Client: The target is a thiol:disulfide interchange protein from Pedobacter: MHAKTSGIRFIANMLPVAIKQAKASKKYIFVDAYADWCGPCKLLKSSTFADLQVSTFFNSHFVNVAIDMEKGGGIALAEDWDIQAYPTLLILDSTGKVVFRSVGFLRPKELLEFGRQGLNR

The starting nanobody, numbered sequentially, is: QVQLQESGGGLVQAGGSLRLSCAASGRTFGIYRMGWFRQAPGKEREFVAAINLISGSTNYADSVKGRFTISRDNAKNTVYLQMNSLKPEDTAVYYCAAFVPESEDMFKRYWGQGTQVTVSS

In silico complex, binder last:
Amino acid sequence: MHAKTSGIRFIANMLPVAIKQAKASKKYIFVDAYADWCGPCKLLKSSTFADLQVSTFFNSHFVNVAIDMEKGGGIALAEDWDIQAYPTLLILDSTGKVVFRSVGFLRPKELLEFGRQGLNR
Amino acid sequence: QVQLQESGGGLVQAGGSLRLSCAASGRTFGIYRMGWFRQAPGKEREFVAAINLISGSTNYADSVKGRFTISRDNAKNTVYLQMNSLKPEDTAVYYCAAFVPESEDMFKRYWGQGTQVTVSS
């Protein structure tokens, strides 16, 4: 039986909801921009995003949203954000402006550093 | 680095058929996946179909399942979209996309310039 709270908790595909929550809590937004067939994207979900230290940090410091870049509004967002590769990891301020980004898979230590650097923006 | 050339678009009556082609050139080594997206006037671009060039696995949007078939010719780095039983709502610019594993950590996406498909009554 698995603990219910392991891993980063993501809002699915609803950027407006994430922005509303970020404004209310004065938090930055972490975006996982992915495609459902993308191996490195899946590896993030099963490994890096599941790491206890990573999830504790991201769940407390960010509103987290995962957006499929090939479905619904995600296609337009990929154009707006100039996303040309999967995965792309973004930090937005509470108004939805991109302040930091990284392209490609990150290991837990690398994602923690990405998050810390994003908060300094 | 990867150039995509679509062809086969045009005007067709409802109920008719068209076959689109997308040829990849340039640095085509190791293209992993190719597919089709479409954009109707005033609408967001949407996924249509894709094929994994390694395994041959295919994926389709629900709106085209049973009517459209994607296929490949790996020797020519070319994919085809056979579109049958066309409806006016299939009218759009059809864009080819190719996905290249530019490292073990990410896939880069390339777009073609698009080909117009117009379905009239």

Consultant: Every structure and outcome here comes from computer prediction, with no lab measurement behind it.

Client: How does K108→N, in the binder's CDR3 loop, fare?

Consultant: It underperforms the starting design by a wide margin in silico. Lysine and asparagine both only graze target Q84 and A85, so the contacts don't explain the drop. Losing length or positive charge may matter.

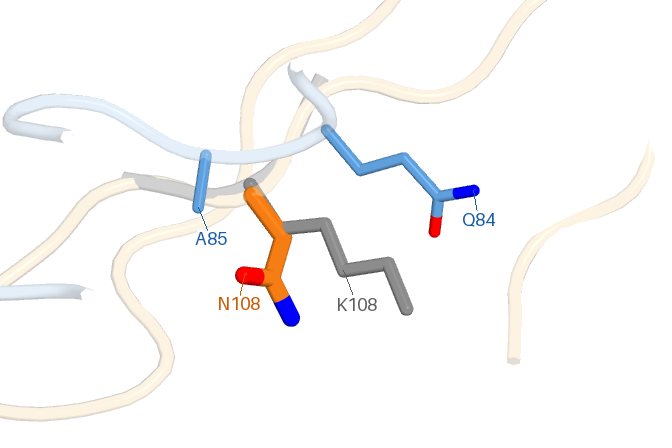
K108→N is shown near target Q84 and A85, with the old side chain gray, the new one orange and target residues blue. The close-ups each come from a single predicted structure, whose polar contacts are dashed; a bond that most other predictions lack is treated as absent in the text.

Client: What about its neighbor, R109→W?

Consultant: That candidate also falls far short in silico. Binder R109 hydrogen-bonds to target Y86 and the backbone of I83, while its own backbone pairs with that of Q84. With tryptophan, no reliable binding arrangement emerges. A rigid ring probably cannot replace arginine's flexible reach and multiple hydrogen-bond donors.

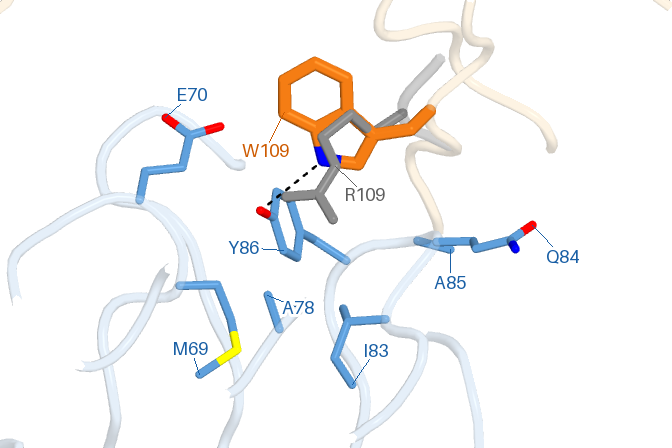
R109→W is shown with target residues including I83, Q84 and Y86.

Client: And R33→H, in CDR1?

Consultant: It is predicted to destabilize the complex severely. Binder R33 lies against target W37, and with histidine the nanobody has no dependable placement. Arginine's long, flat-ended cation suits an aromatic face, which the shorter, mostly neutral histidine may cover poorly.

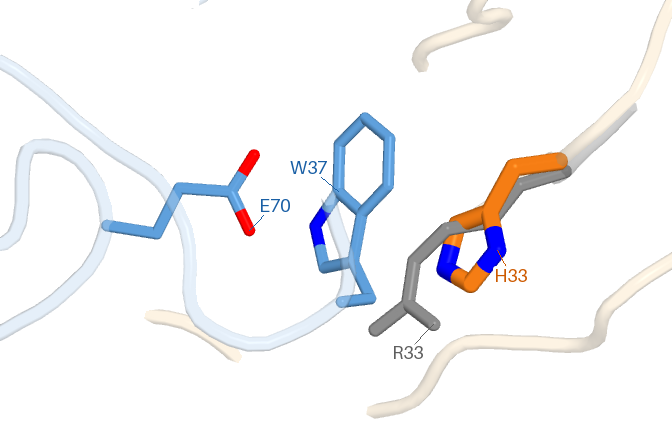
R33→H is shown with target W37 and E70.

Client: What does M106→S do in CDR3?

Consultant: It underperforms badly in silico. Methionine rests on target V103, whereas serine only skims P40, Y86, P87, V103 and G104. A small polar group likely leaves this largely nonpolar patch unfilled.

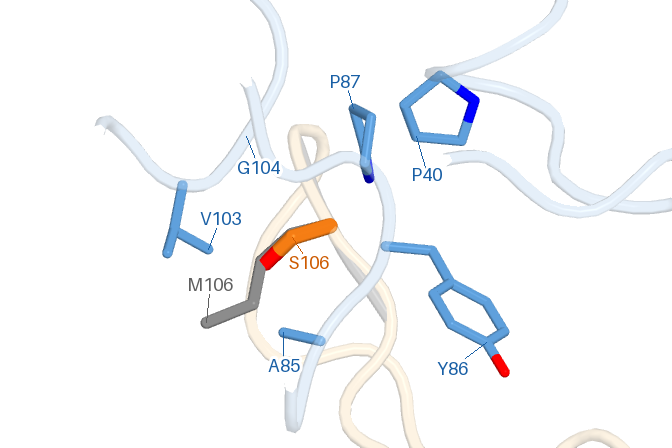
M106→S is shown with target residues including P87, V103 and G104.

Client: How about K108→R?

Consultant: This candidate outperforms the starting design in silico and becomes the incumbent. Like lysine, arginine only brushes target Q84 and A85, so no new contact accounts for the gain. It keeps the charge and offers more hydrogen-bond donors, which could help beside a glutamine.

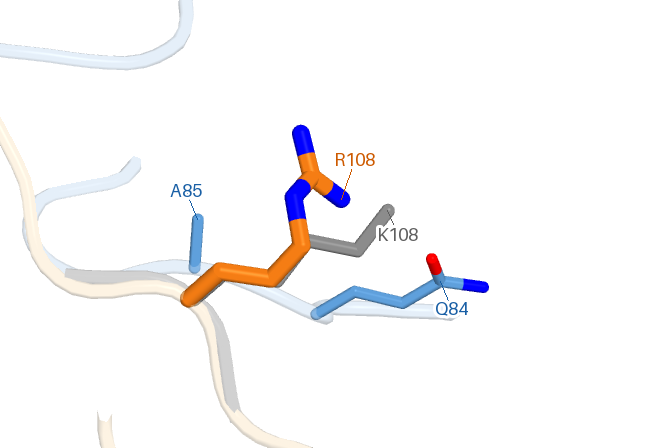
K108→R is shown with target Q84 and A85.

Client: With R108 carried forward, what does M106→I do?

Consultant: The change is predicted to destabilize the complex sharply. Isoleucine keeps methionine's contact with target V103 and adds G104, and binder R33 gains a salt bridge to target E70. However, binder F107 loses its packing against target C38. Taken with serine, this suggests that the position needs methionine's flexible, unbranched shape as well as its nonpolar character.

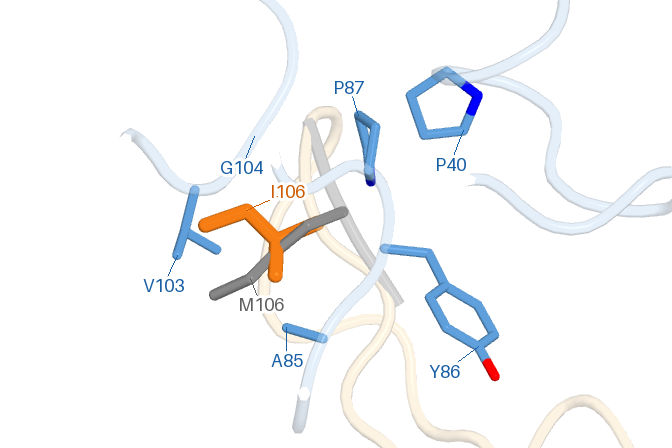
M106→I is shown with target residues including P87, V103 and G104.

Client: What happens with F99→Y, also in CDR3?

Consultant: It is predicted to stabilize the complex, so the incumbent now carries Y99 and R108. In the previous incumbent, phenylalanine sits against target W37 and Y86. Tyrosine keeps both contacts and also packs against target E70 and hydrogen-bonds to it. The added hydroxyl plausibly gives that carboxylate a partner while the ring keeps its aromatic neighbors.

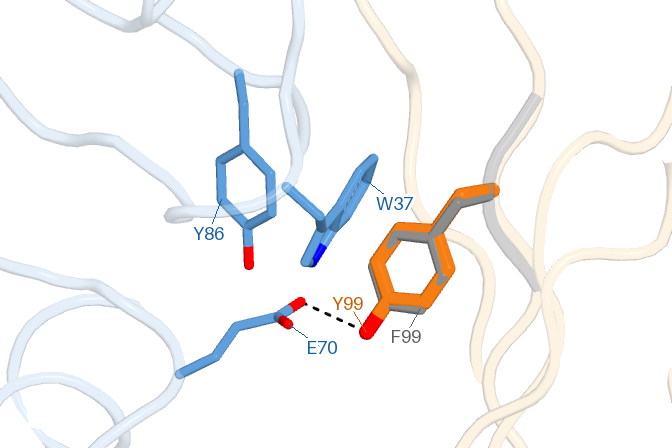
F99→Y is shown with target W37, E70 and Y86.

Client: And P101→W, in the same loop?

Consultant: In silico, it underperforms the incumbent by a long way. Neither residue makes lasting contact with the target, so the contacts offer no explanation. Proline restricts the backbone and may hold CDR3 in a useful shape.

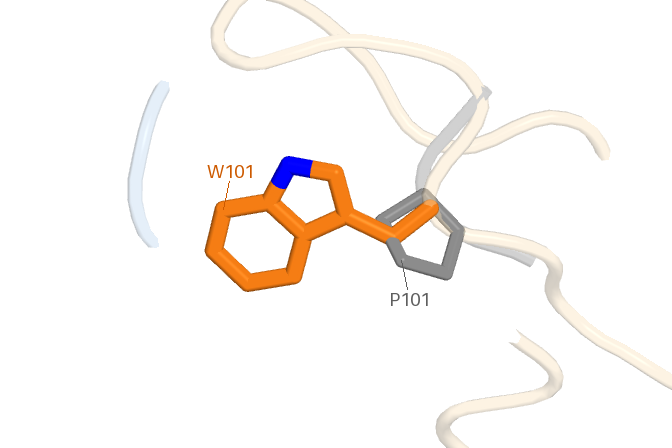
P101→W is shown, with no target residue close enough to draw.

Client: How does D105→Y compare?

Consultant: It comes out about level in silico, and the incumbent keeps D105. Either binder residue packs against target F105 and forms a backbone-to-backbone hydrogen bond with it. That bond needs no particular side chain, which may be why such a different one is tolerated.

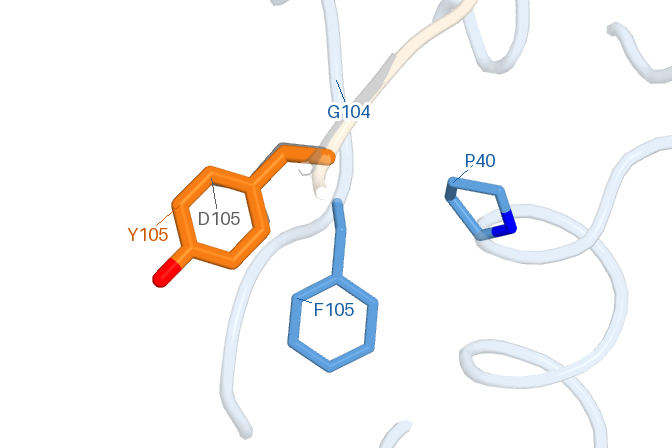
D105→Y is shown with target P40, G104 and F105.

Client: What about F107→L?

Consultant: Substantial destabilization of the complex is predicted. Leucine keeps phenylalanine's contacts with target W37, C38 and P40 and the backbone hydrogen bond to Y86, and binder R109 even gains a salt bridge to target E70. Those contacts don't explain the loss, though a flat ring may fit against tryptophan and proline more snugly.

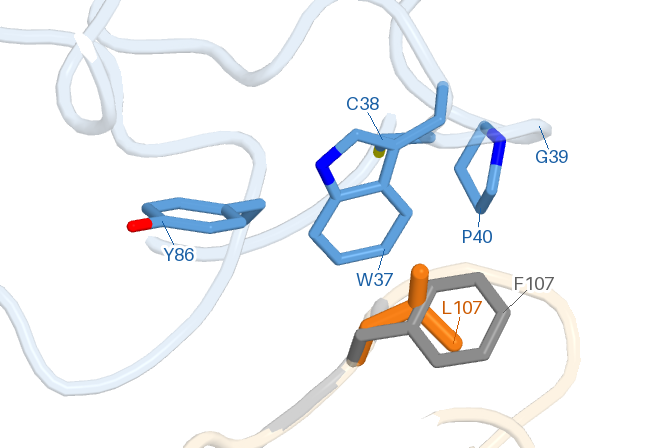
F107→L is shown with target residues including W37, C38, P40 and Y86.

Client: What is the effect of Y99→M?

Consultant: The candidate underperforms heavily in silico. Methionine still touches target W37, but gives up tyrosine's packing on E70 and Y86 and its hydrogen bond to E70. Binder F107 also loses contact with target C38, so the ring at 99 may help seat the rest of the loop.

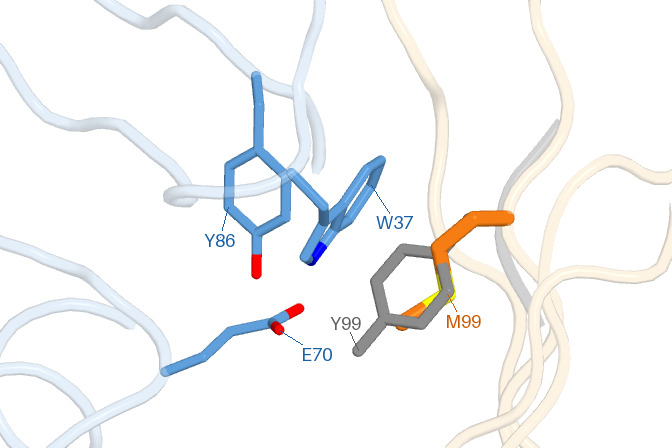
Y99→M is shown with target W37, E70 and Y86.

Client: And Y99→N?

Consultant: It too is predicted to destabilize the complex greatly. Where tyrosine spans target W37, E70 and Y86, asparagine yields no trustworthy placement of the binder. It can form hydrogen bonds, but probably lacks the reach and surface needed here. Across the variants at 99, the ring appears central and the hydroxyl a useful addition.

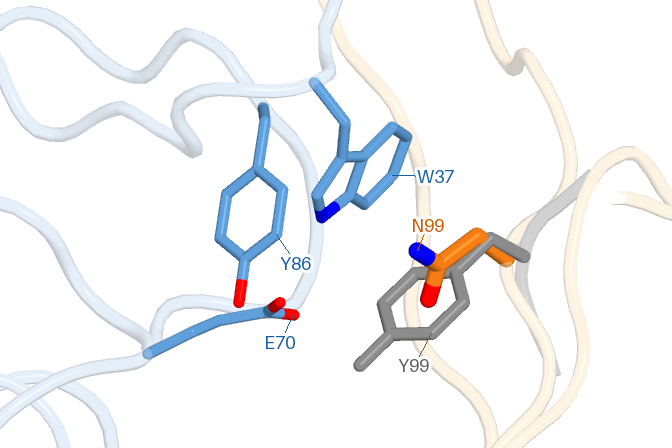
Y99→N is shown overlaid on the incumbent's pose, with target W37, E70 and Y86.

Client: How does F107→W do?

Consultant: It underperforms drastically in silico. Phenylalanine nestles against target W37, C38 and P40, but the tryptophan version finds no convincing binding position. The double ring may be too large. Together with leucine, this points to a site that selects for both size and shape.

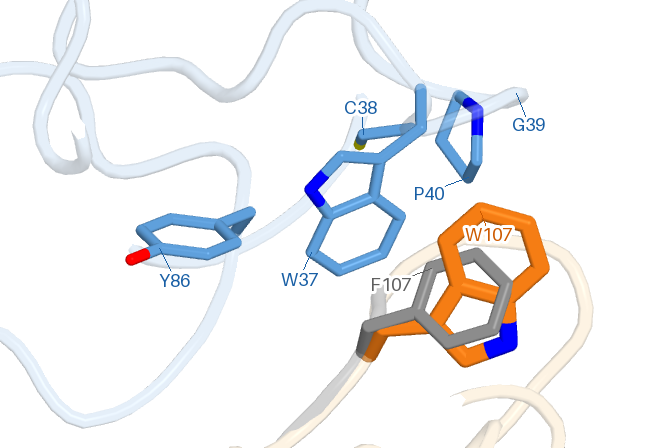
F107→W is shown with target residues including W37, C38, P40 and Y86.

Client: What about E104→L, in CDR3?

Consultant: Predicted stability is essentially unchanged, so E104 stays. Glutamate and leucine each make only glancing contact with target P40. The position seems too peripheral for trading a charge for a nonpolar group to matter much.

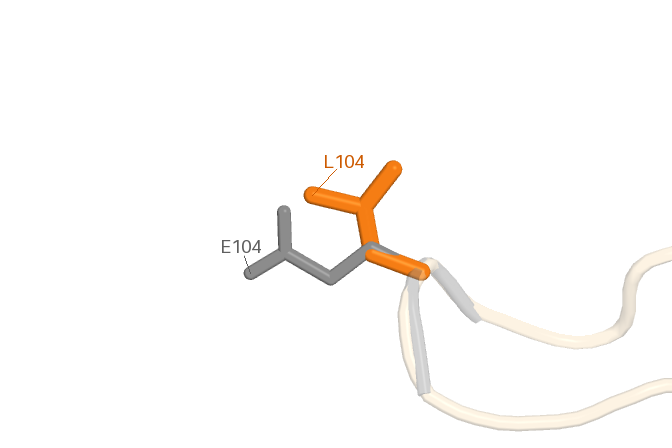
E104→L is shown, with no target residue near enough to appear.

Client: And R108→T?

Consultant: That change is predicted to destabilize the complex considerably. In the current incumbent, R108 hydrogen-bonds to target Q84, while threonine only grazes Q84 and A85. Binder R109 gains a salt bridge to target E70, without rescuing the candidate. As with asparagine, a shorter, uncharged side chain seems a poor substitute.

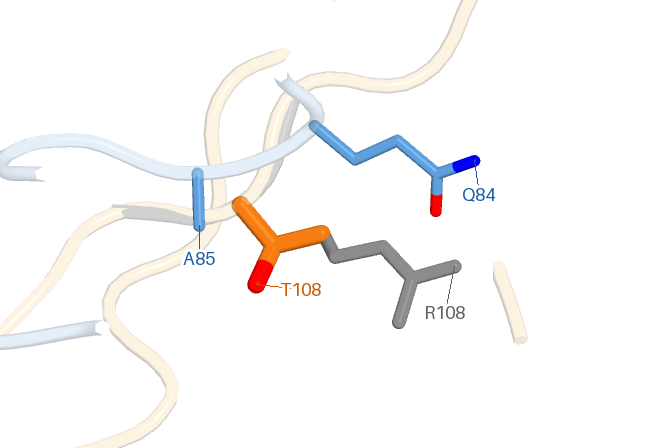
R108→T is shown with target Q84 and A85.

Client: Which design comes out best overall?

Consultant: The one carrying K108→R and F99→Y, which far outperforms the starting design in silico and has a confidently predicted interface: QVQLQESGGGLVQAGGSLRLSCAASGRTFGIYRMGWFRQAPGKEREFVAAINLISGSTNYADSVKGRFTISRDNAKNTVYLQMNSLKPEDTAVYYCAAYVPESEDMFRRYWGQGTQVTVSS

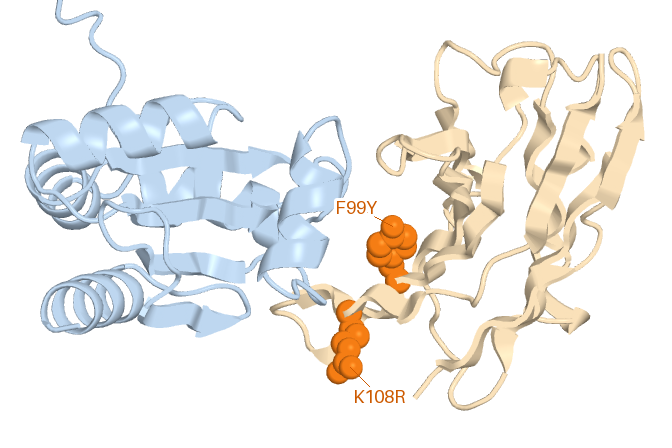
The whole final complex is shown, with the target pale blue, the binder pale orange and the side chains changed by F99→Y and K108→R as orange spheres.

Client: What does this target want from a binder?

Consultant: The predictions favor a closely fitted CDR3, with tyrosine at binder position 99 joining target W37, E70 and Y86, and phenylalanine at 107 against target W37, C38 and P40. They prefer flexible methionine at 106 on target V103, and arginines at 108 and 109 for hydrogen bonds around target I83, Q84 and Y86. Binder positions 105, 107 and 109 also pair backbone to backbone with the target.

In CDR1, the predictions favor keeping R33, which joins Y32 on target W37. In the framework, binder F37 packs against target E70 and I75, and binder R45 meets target I75 and forms a salt bridge with E79, though no candidate tests those positions.

Binder positions 104 and 105 each tolerate the one change tried. The predictions argue against losing the ring at 99, resizing 107, shortening or branching 106, putting short neutral residues at 108, and placing tryptophan at 109 or in place of P101. An extra salt bridge is no assurance of a better design, since every candidate that gains one to target E70 still underperforms badly in silico.